The target was a secretion system C-terminal sorting domain-containing protein from Bacteroidota.

Target sequence: MTPLISANNLQLNEAPNVFQEKNIDKLSAYPNPLTAKTTITFFSASTQFAVFTVKNLLGKTVYINRVLANPGKNDFIFFKEKLDAGMYIYSIQTDSGIISKRLIIK

Starting antibody Fv, numbered sequentially along each chain: VH: EVQLLQSGAELVRPGALVKLSCKASGFIIFYHTIHWVKQRPEQGLEWFGWINLQNRRTIYDPKFQGKASITADTSSNTAYLQLSSLTSEDTAVYYCAGYNVLLNSLAYWGQGTSVTVSS VL: DVLMTQTPLSLPVSLGDQASISCRSSQSLQSRLGTYFLEWYLQKPGQSPKLLIYKASNRASGVPDRFSGSGSGTDFTLKISRVEAEDLGVYYCFQSKAPFGTFGGGTKLEIK

Predicted structure:
């Protein structure tokens, strides 16, 4: 990291994010397939609300939770509870985007 | 249907500690956060914190930091509010409310718990 | 912090009148996806608050159609087209967009 220069010669952050980190990234569920529970993990660029959903293949929401994400890695446990075995779509949505992936419940 | 049942009225002395409860029941697939709201006699509603029952994350209004401690027992779907170092300014009705994510709103309210701090 | 300014503080009316209550926020309550985090609640004397309007303009279940919410961004209005006795109480706006929730100061709707 380059040191800051005096007030007469201001330097922006020396590593501007040339690739611009996504606001939400690295969504995963482990284990997947799950038997009883899985850990949902995602990355957040900032402190923000994130809405986690699980939908069946007909598009019906069978689980929803609004979590407050910290910058960096976030995780929480999802329990299958009364959901039937099968394929589902899980998502994390914020003000700026959404990531969705397949969740398989045994 | 979702119901929030709060614990009974408390009459306590200054400097004491009180712990209030808020038990959620019914189908609750649309909310997992319990918000706490204070209302002093003849005053408005004052939000001061919430807890997410799934991950126990809490947020407090800074002016309630140190005064209020919000916890939960996930197995019983119960949130708790502990108030410490009580003064006459803590005399109020305390409501719990459940946030419905599909409605973006506090859709479910408990009946309120009256706390009276008296010497 | 998101500041919520509610006016008027007291609103005396005759039964059957139209009533209008304003709520202004210091920050936009609209997400980039177009949804709102502005709600209206009614607290009748001796009762818990009850949800009236969610997402700025949607009536909660069981709320009569004489209640309507409108507005966008930072300016919101609750209207009651024909006030009835059961409408009396204190109305609050609330924002749920920020991690810290904020109520407006309240508007007492009362009979002249």
């Amino acid at each position: 990291m380059t040191p800051l220069i005096s007030a007469n010669n201001l330097q922006l952050n020396e590593a501007p994010n040339v690739f611009q980190e996504k606001n939400i990234d690295k969504l995963s569920a482990y284990p997947n397939p799950l038997t009883a529970k899985t850990t949902i993990t995602f990355f957040s660029a900032s402190t923000q609300f994130a809405v986690f959903t699980v939908k069946n293949l007909l598009g019906k929401t069978v689980y929803i939770n609004r979590v407050l994400a910290n910058p960096g890695k976030n995780d929480f446990i999802f329990f299958k509870e009364k959901l039937d075995a099968g394929m589902y779509i899980y998502s994390i949505q914020t003000d700026s985007g959404i990531i969705s992936k397949r969740l398989i419940i045994k | 249907e979702v119901q929030l049942l709060q614990s009974g009225a408390e009459l306590v002395r200054p400097g004491a500690l009180v712990k209030l409860s808020c038990k959620a029941s019914g189908f609750i697939i649309f909310y997992h956060t319990i918000h706490w709201v204070k209302q002093r006699p003849e005053q408005g509603l004052e939000w001061f914190g919430w807890i997410n029952l799934q991950n126990r994350r809490t947020i407090y209004d800074p002016k309630f930091q140190g005064k209020a401690s919000i916890t939960a027992d996930t197995s019983s779907n119960t949130a708790y509010l502990q108030l410490s170092s009580l003064t006459s300014e803590d005399t109020a009705v305390y409501y719990c409310a459940g946030y419905n994510v599909l409605l973006n709103s506090l859709a479910y309210w408990g009946q309120g718990t009256s706390v009276t701090v008296s010497s | 912090d998101v500041l919520m300014t509610q006016t008027p503080l007291s609103l005396p009316v005759s039964l059957g009148d139209q009533a209008s209550i304003s709520c202004r926020s210091s920050q936009s309550l609209q997400s980039r996806l177009g949804t709102y985090f502005l709600e209206w609640y009614l607290q009748k004397p001796g009762q818990s608050p009850k949800l009236l309007i969610y997402k700025a303009s949607n009536r909660a279940s069981g709320v009569p159609d004489r209640f309507s919410g409108s507005g966008s961004g930072t300016d919101f209005t609750l209207k009651i087209s024909r006030v009835e006795a059961e409408d009396l109480g204190v109305y609050y706006c609330f924002q749920s967009k920020a991690p810290f929730g904020t109520f407006g100061g309240g508007t007492k709707l009362e009979i002249k």

All structures and outcomes described here were predicted rather than measured, and real binding may differ.

## Candidate 1

The variant with light L33G and light F37W, modelled with the target, seemed a much weaker binder than the starting design. In CDR-L1, light Leu33 had rested against target Gln93, and light Phe37 had grazed target Arg66. The candidate could not be placed reliably, so the effects of losing one side chain and enlarging the other remained unclear. The start remained the working design.

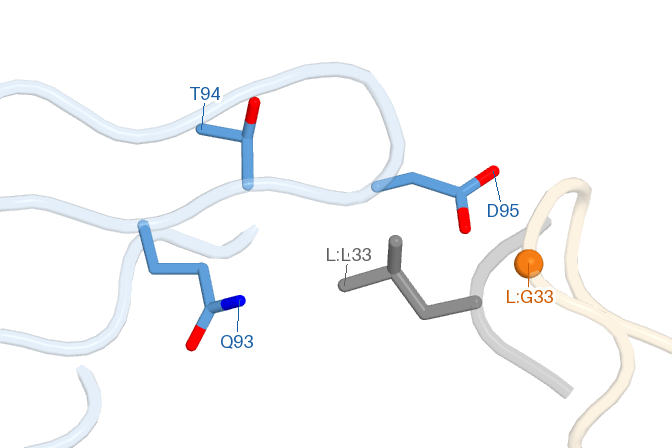
Light L33G near target Gln93, Thr94 and Asp95, with the old side chain gray, the new one orange and target residues blue. Dashes in these pictures mark polar contacts in a single prediction; the text counts only contacts that most of the models share.

## Candidate 2

The predicted effect of heavy F30S and heavy I59R was to weaken the interaction, and neither was kept. Heavy Phe30 had only brushed target Ile64, whereas heavy Ile59 had packed against target Leu68. A charge beside that leucine may have been unfavorable, but no dependable structure emerged to show it.

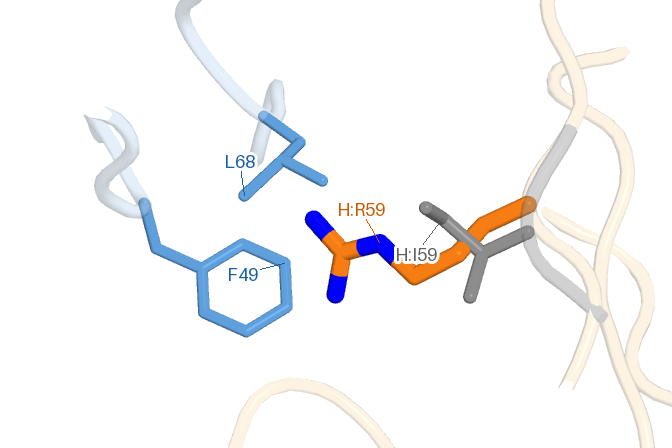
Heavy I59R beside target Phe49 and Leu68.

## Candidate 3

With light F37L alone, computed binding came out far weaker than for the working design, which stayed as it was. The ring's marginal contact with target Arg66 hardly explained so large a loss, and the new binding position was uncertain. Light Phe37 may also have supported the neighboring loops.

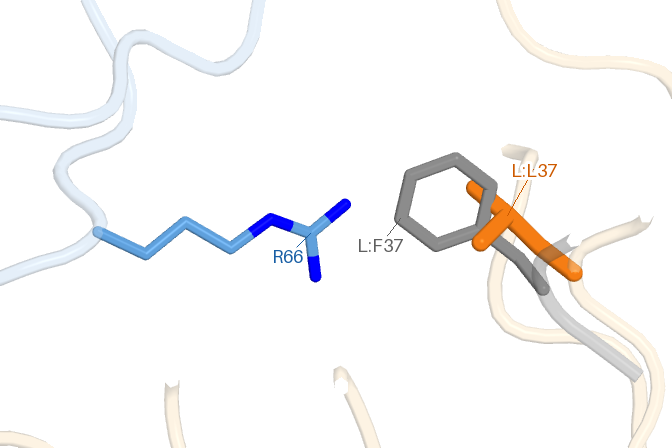
Light F37L next to target Arg66.

## Candidate 4

Given heavy I29L and light L33R, the antibody was expected to bind more strongly, and this became the working design. Heavy Ile29 had skimmed target Ile64, while its replacement made no consistent contact. Light Arg33 kept the packing against target Gln93 and extended it to Asp95, plausibly because a long, positive side chain suited that acidic loop. Elsewhere, heavy Val101 gained contact with target Asn65, and light Phe37 settled against target Arg66. Neither change was tested alone.

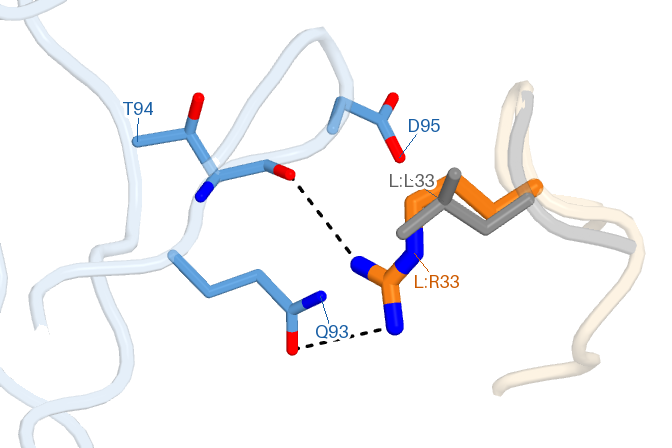
Light L33R with target Gln93, Thr94 and Asp95.

## Candidate 5

Once heavy N52L and heavy Q54R were introduced, the antibody became a much weaker predicted binder, and both were dropped. In CDR-H2, heavy Asn52 had hydrogen-bonded to target Asn65 and the Arg66 backbone. Heavy Gln54 had bonded to target Tyr63, Asn65 and the Ile77 backbone. No trustworthy complex resulted, but leucine's side chain cannot form such bonds, and arginine may have been too long to preserve them.

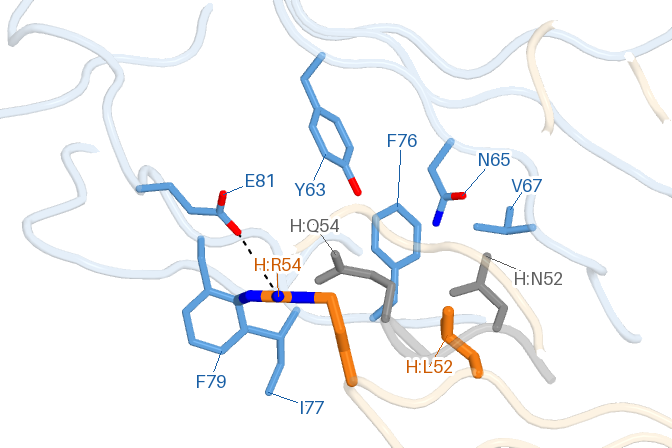
Heavy Q54R and N52L among target Tyr63, Asn65, Val67, Phe76 and Ile77.

## Candidate 6

Heavy V101W with light P99Y was predicted to give a far worse binder and was set aside. Heavy Val101, in CDR-H3, had nestled among target Val51, Ile64, Asn65 and Arg66, while light Pro99, in CDR-L3, had lain against target Phe49 and Leu68. Large aromatic rings may have crowded either site, although their placement was unresolved.

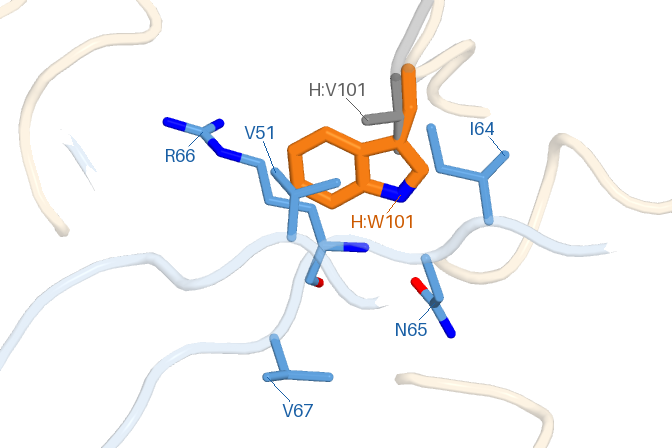
Heavy V101W near target Val51, Ile64, Asn65 and Arg66.

## Candidate 7

The variant with heavy V101R and light F37Y appeared much weaker in the modelling and was not retained. It put a long, charged residue where valine had met target Val51 and Ile64, and added a hydroxyl to the ring beside target Arg66. With no settled geometry, either change could have been responsible.

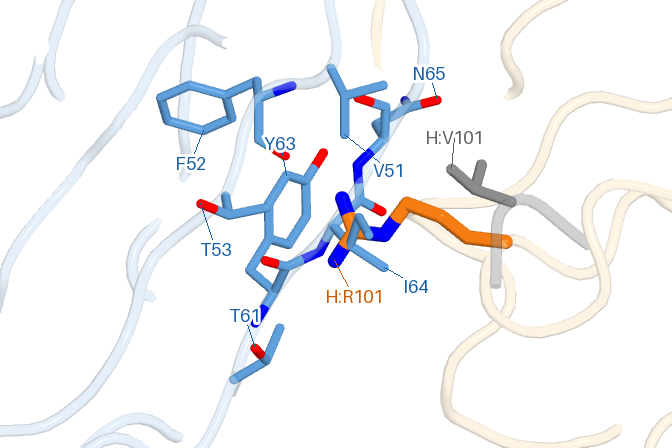
Heavy V101R with target Val51, Phe52, Tyr63, Ile64 and Asn65.

## Candidate 8

The computed effect of light S31N and light F37M was to weaken the interaction greatly, so the working design stood. Light Ser31 had made only glancing contact with target Asp95. Methionine removed the flat ring that had rested on target Arg66. Although the new contacts were uncertain, the earlier F37L result made this the likelier cause.

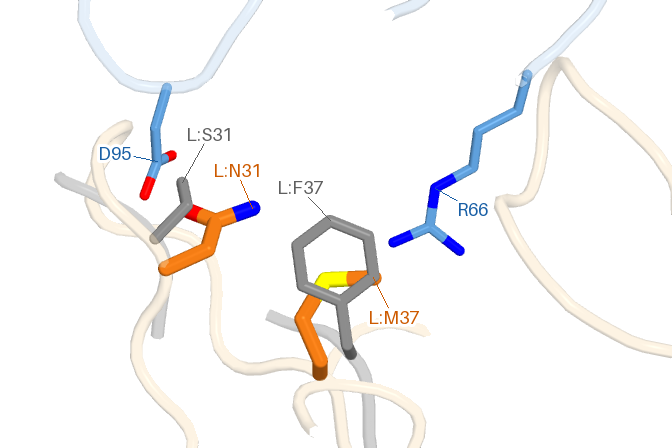
Light F37M and S31N beside target Arg66 and Asp95.

## Candidate 9

With heavy N52R and light F37Y, predicted binding came out far weaker, and the pair was discarded. Both original residues had engaged target Arg66, the asparagine through a bond to its backbone and the phenylalanine through packing. The candidate found no convincing fit, perhaps because one or both contacts were disturbed.

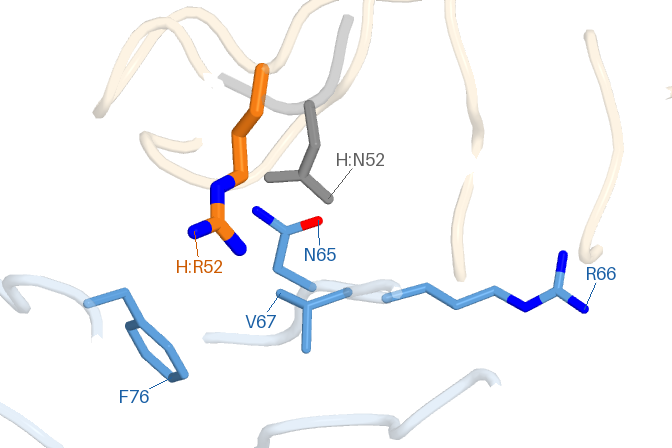
Heavy N52R near target Asn65, Arg66, Val67 and Phe76.

## Candidate 10

Changed by heavy N52R alone, the antibody was expected to bind much less strongly, so asparagine stayed. This change therefore needed no help from light F37Y to cause a large loss. Its contacts could not be established, but the bonds to target Asn65 and the Arg66 backbone probably required a short, neutral amide.

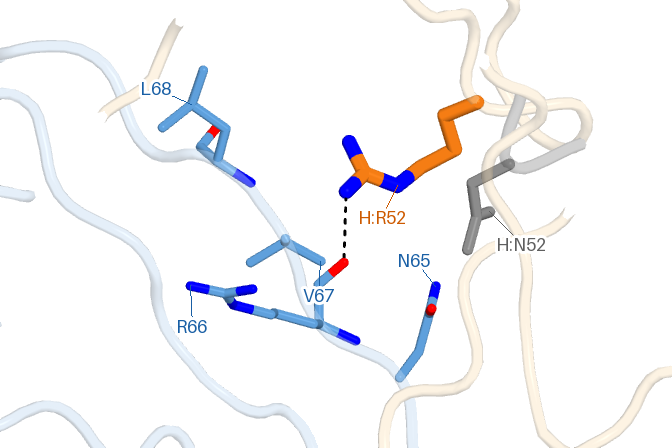
Heavy N52R alongside target Asn65, Arg66, Val67 and Leu68.

## Candidate 11

Once heavy F30Y and heavy R57K were introduced, the antibody became a much tighter predicted binder and the new working design. Heavy Phe30, in CDR-H1, had scarcely reached target Tyr63. Tyrosine, with its added hydroxyl, hydrogen-bonded to the backbone of target Ile77 and packed against Phe79. Heavy Lys57 lost arginine's bond to the target Leu68 backbone but kept the packing there and the bond to Asn70.

Heavy Tyr31 also gained packing and a hydrogen bond with target Glu81, and heavy Asn55 met target Val67. The new contacts suggested Tyr30 as the main contributor, though the two changes were never separated.

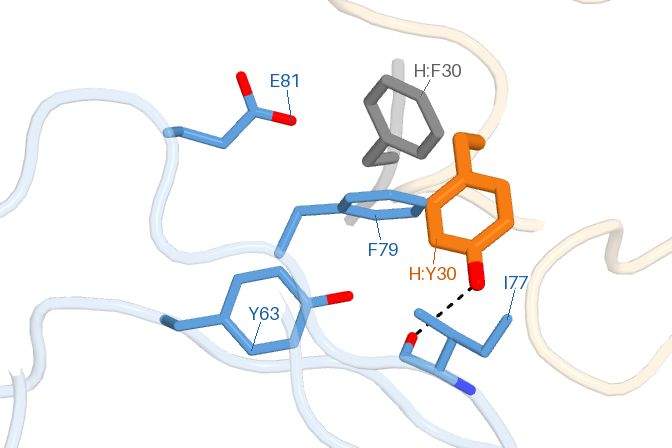
Heavy F30Y with target Tyr63, Ile77, Phe79 and Glu81.

## Candidate 12

Heavy V101L with light S31A made a far worse binder in the prediction and was not adopted. Heavy Val101 had sat against target Ile64, Asn65 and Arg66, whereas light Ser31 had only grazed target Asp95. No reliable arrangement emerged. Even leucine may have been too large for the valine's site, though loss of the serine hydroxyl could also have mattered.

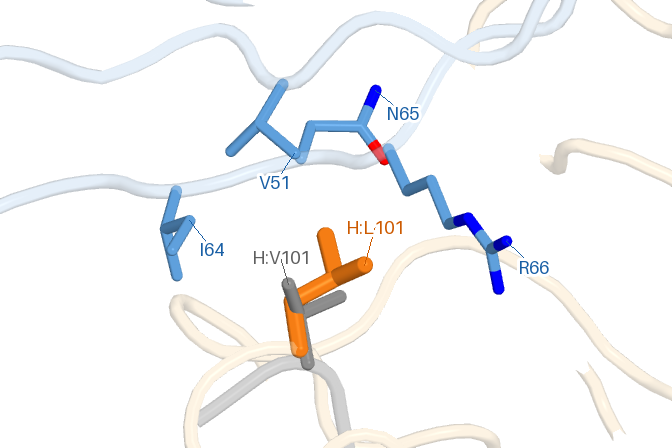
Heavy V101L among target Val51, Ile64, Asn65 and Arg66.

## Candidate 13

The variant with heavy K57M and light A98Y, modelled in the complex, seemed a much weaker binder and was left behind. Heavy Met57 still lay against target Leu68 but, lacking lysine's amino group, lost the bond to Asn70. Light Tyr98 only brushed target Phe49, as alanine had. Farther away, heavy Tyr30 lost its hold on target Ile77 and Phe79, and heavy Tyr31 its bond to target Glu81, while heavy Tyr99 gained packing against target Arg66.

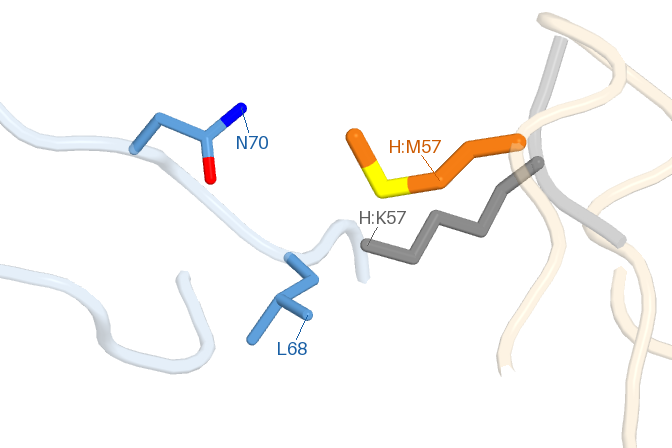
Heavy K57M beside target Leu68 and Asn70.

## Candidate 14

The expected effect of heavy Q54K and heavy N55Y was to weaken the interaction sharply, and neither was carried forward. Heavy Gln54 had bonded to target Tyr63, Asn65 and the Ile77 backbone, while heavy Asn55 had touched target Val67 and bonded to the Leu68 backbone. Lysine's charged side chain cannot accept hydrogen bonds, and tyrosine may have been too bulky, but the complex was too uncertain to confirm either explanation.

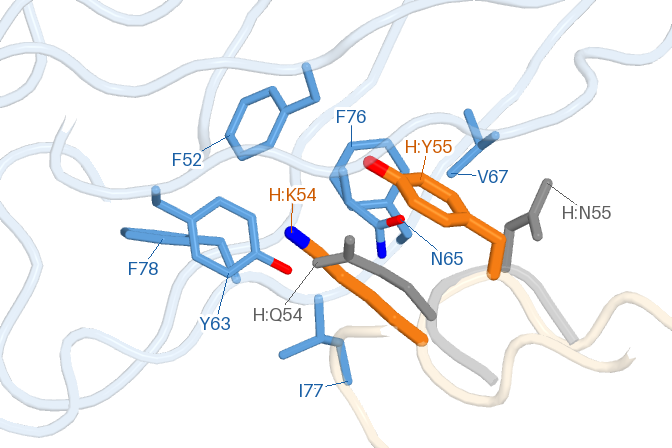
Heavy Q54K and N55Y near target Tyr63, Asn65, Val67, Phe76 and Ile77.

## Candidate 15

With heavy N55A, computed binding came out stronger than for the working design, and the change was kept. Alanine gave up the bond to the target Leu68 backbone but stayed against Val67, and the antibody shifted on the target. Heavy Tyr31 gained packing against target Phe78 and a bond to the Phe79 backbone, and heavy Arg56 bonded to the target Asp75 backbone. Heavy Gln54 lost its bond to target Tyr63. The smaller side chain apparently allowed a seating that outweighed the lost bonds.

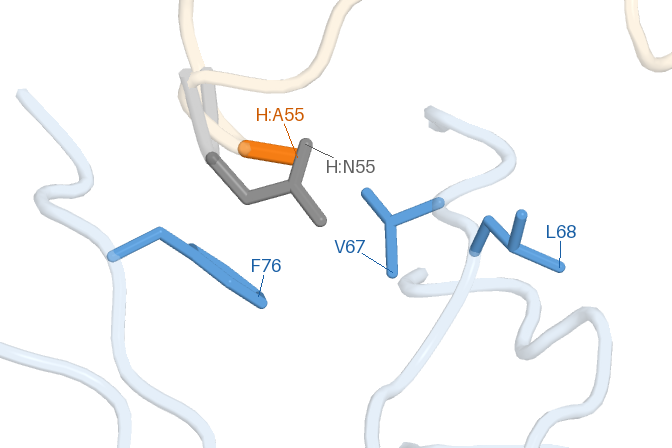
Heavy N55A with target Val67, Leu68 and Phe76.

## What the predictions favored

Candidate 15 was the best overall, predicted to bind far better than the start. It carried heavy I29L, F30Y, N55A and R57K, together with light L33R.

Final sequence: VH: EVQLLQSGAELVRPGALVKLSCKASGFILYYHTIHWVKQRPEQGLEWFGWINLQARKTIYDPKFQGKASITADTSSNTAYLQLSSLTSEDTAVYYCAGYNVLLNSLAYWGQGTSVTVSS VL: DVLMTQTPLSLPVSLGDQASISCRSSQSLQSRRGTYFLEWYLQKPGQSPKLLIYKASNRASGVPDRFSGSGSGTDFTLKISRVEAEDLGVYYCFQSKAPFGTFGGGTKLEIK

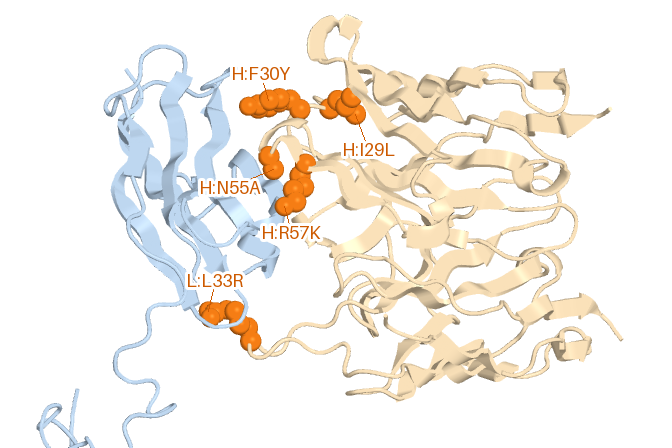
The whole final complex, with the target pale blue, the binder pale orange and side chains that differ from the start as orange spheres.

The predictions favored a close fit along the target strand from Tyr63 to Leu68. Amides at heavy 52 and 54 hydrogen-bonded to target Asn65, a compact valine at heavy 101 packed beside it, and light Phe37 lay against target Arg66. Heavy Trp50, heavy Ile59 and light Pro99 covered the nonpolar patch formed by target Phe49 and Leu68.

Around this core, the preferred design had tyrosines at heavy 30 and 31 to engage target Ile77 to Glu81, a small residue at heavy 55, and a hydrogen-bond donor at heavy 57 for target Asn70. Arginines faced the target's acids, with heavy Arg56 forming a salt bridge to Asp75 and light Arg33 resting against Asp95.

The clearest changes to avoid were arginine at heavy 52 and leucine at light 37, each of which greatly reduced predicted binding on its own. Larger residues at heavy 101, positive residues at heavy 54, methionine at heavy 57 and the other replacements tried at light 37 were also disfavored, though each was tested only alongside a second change.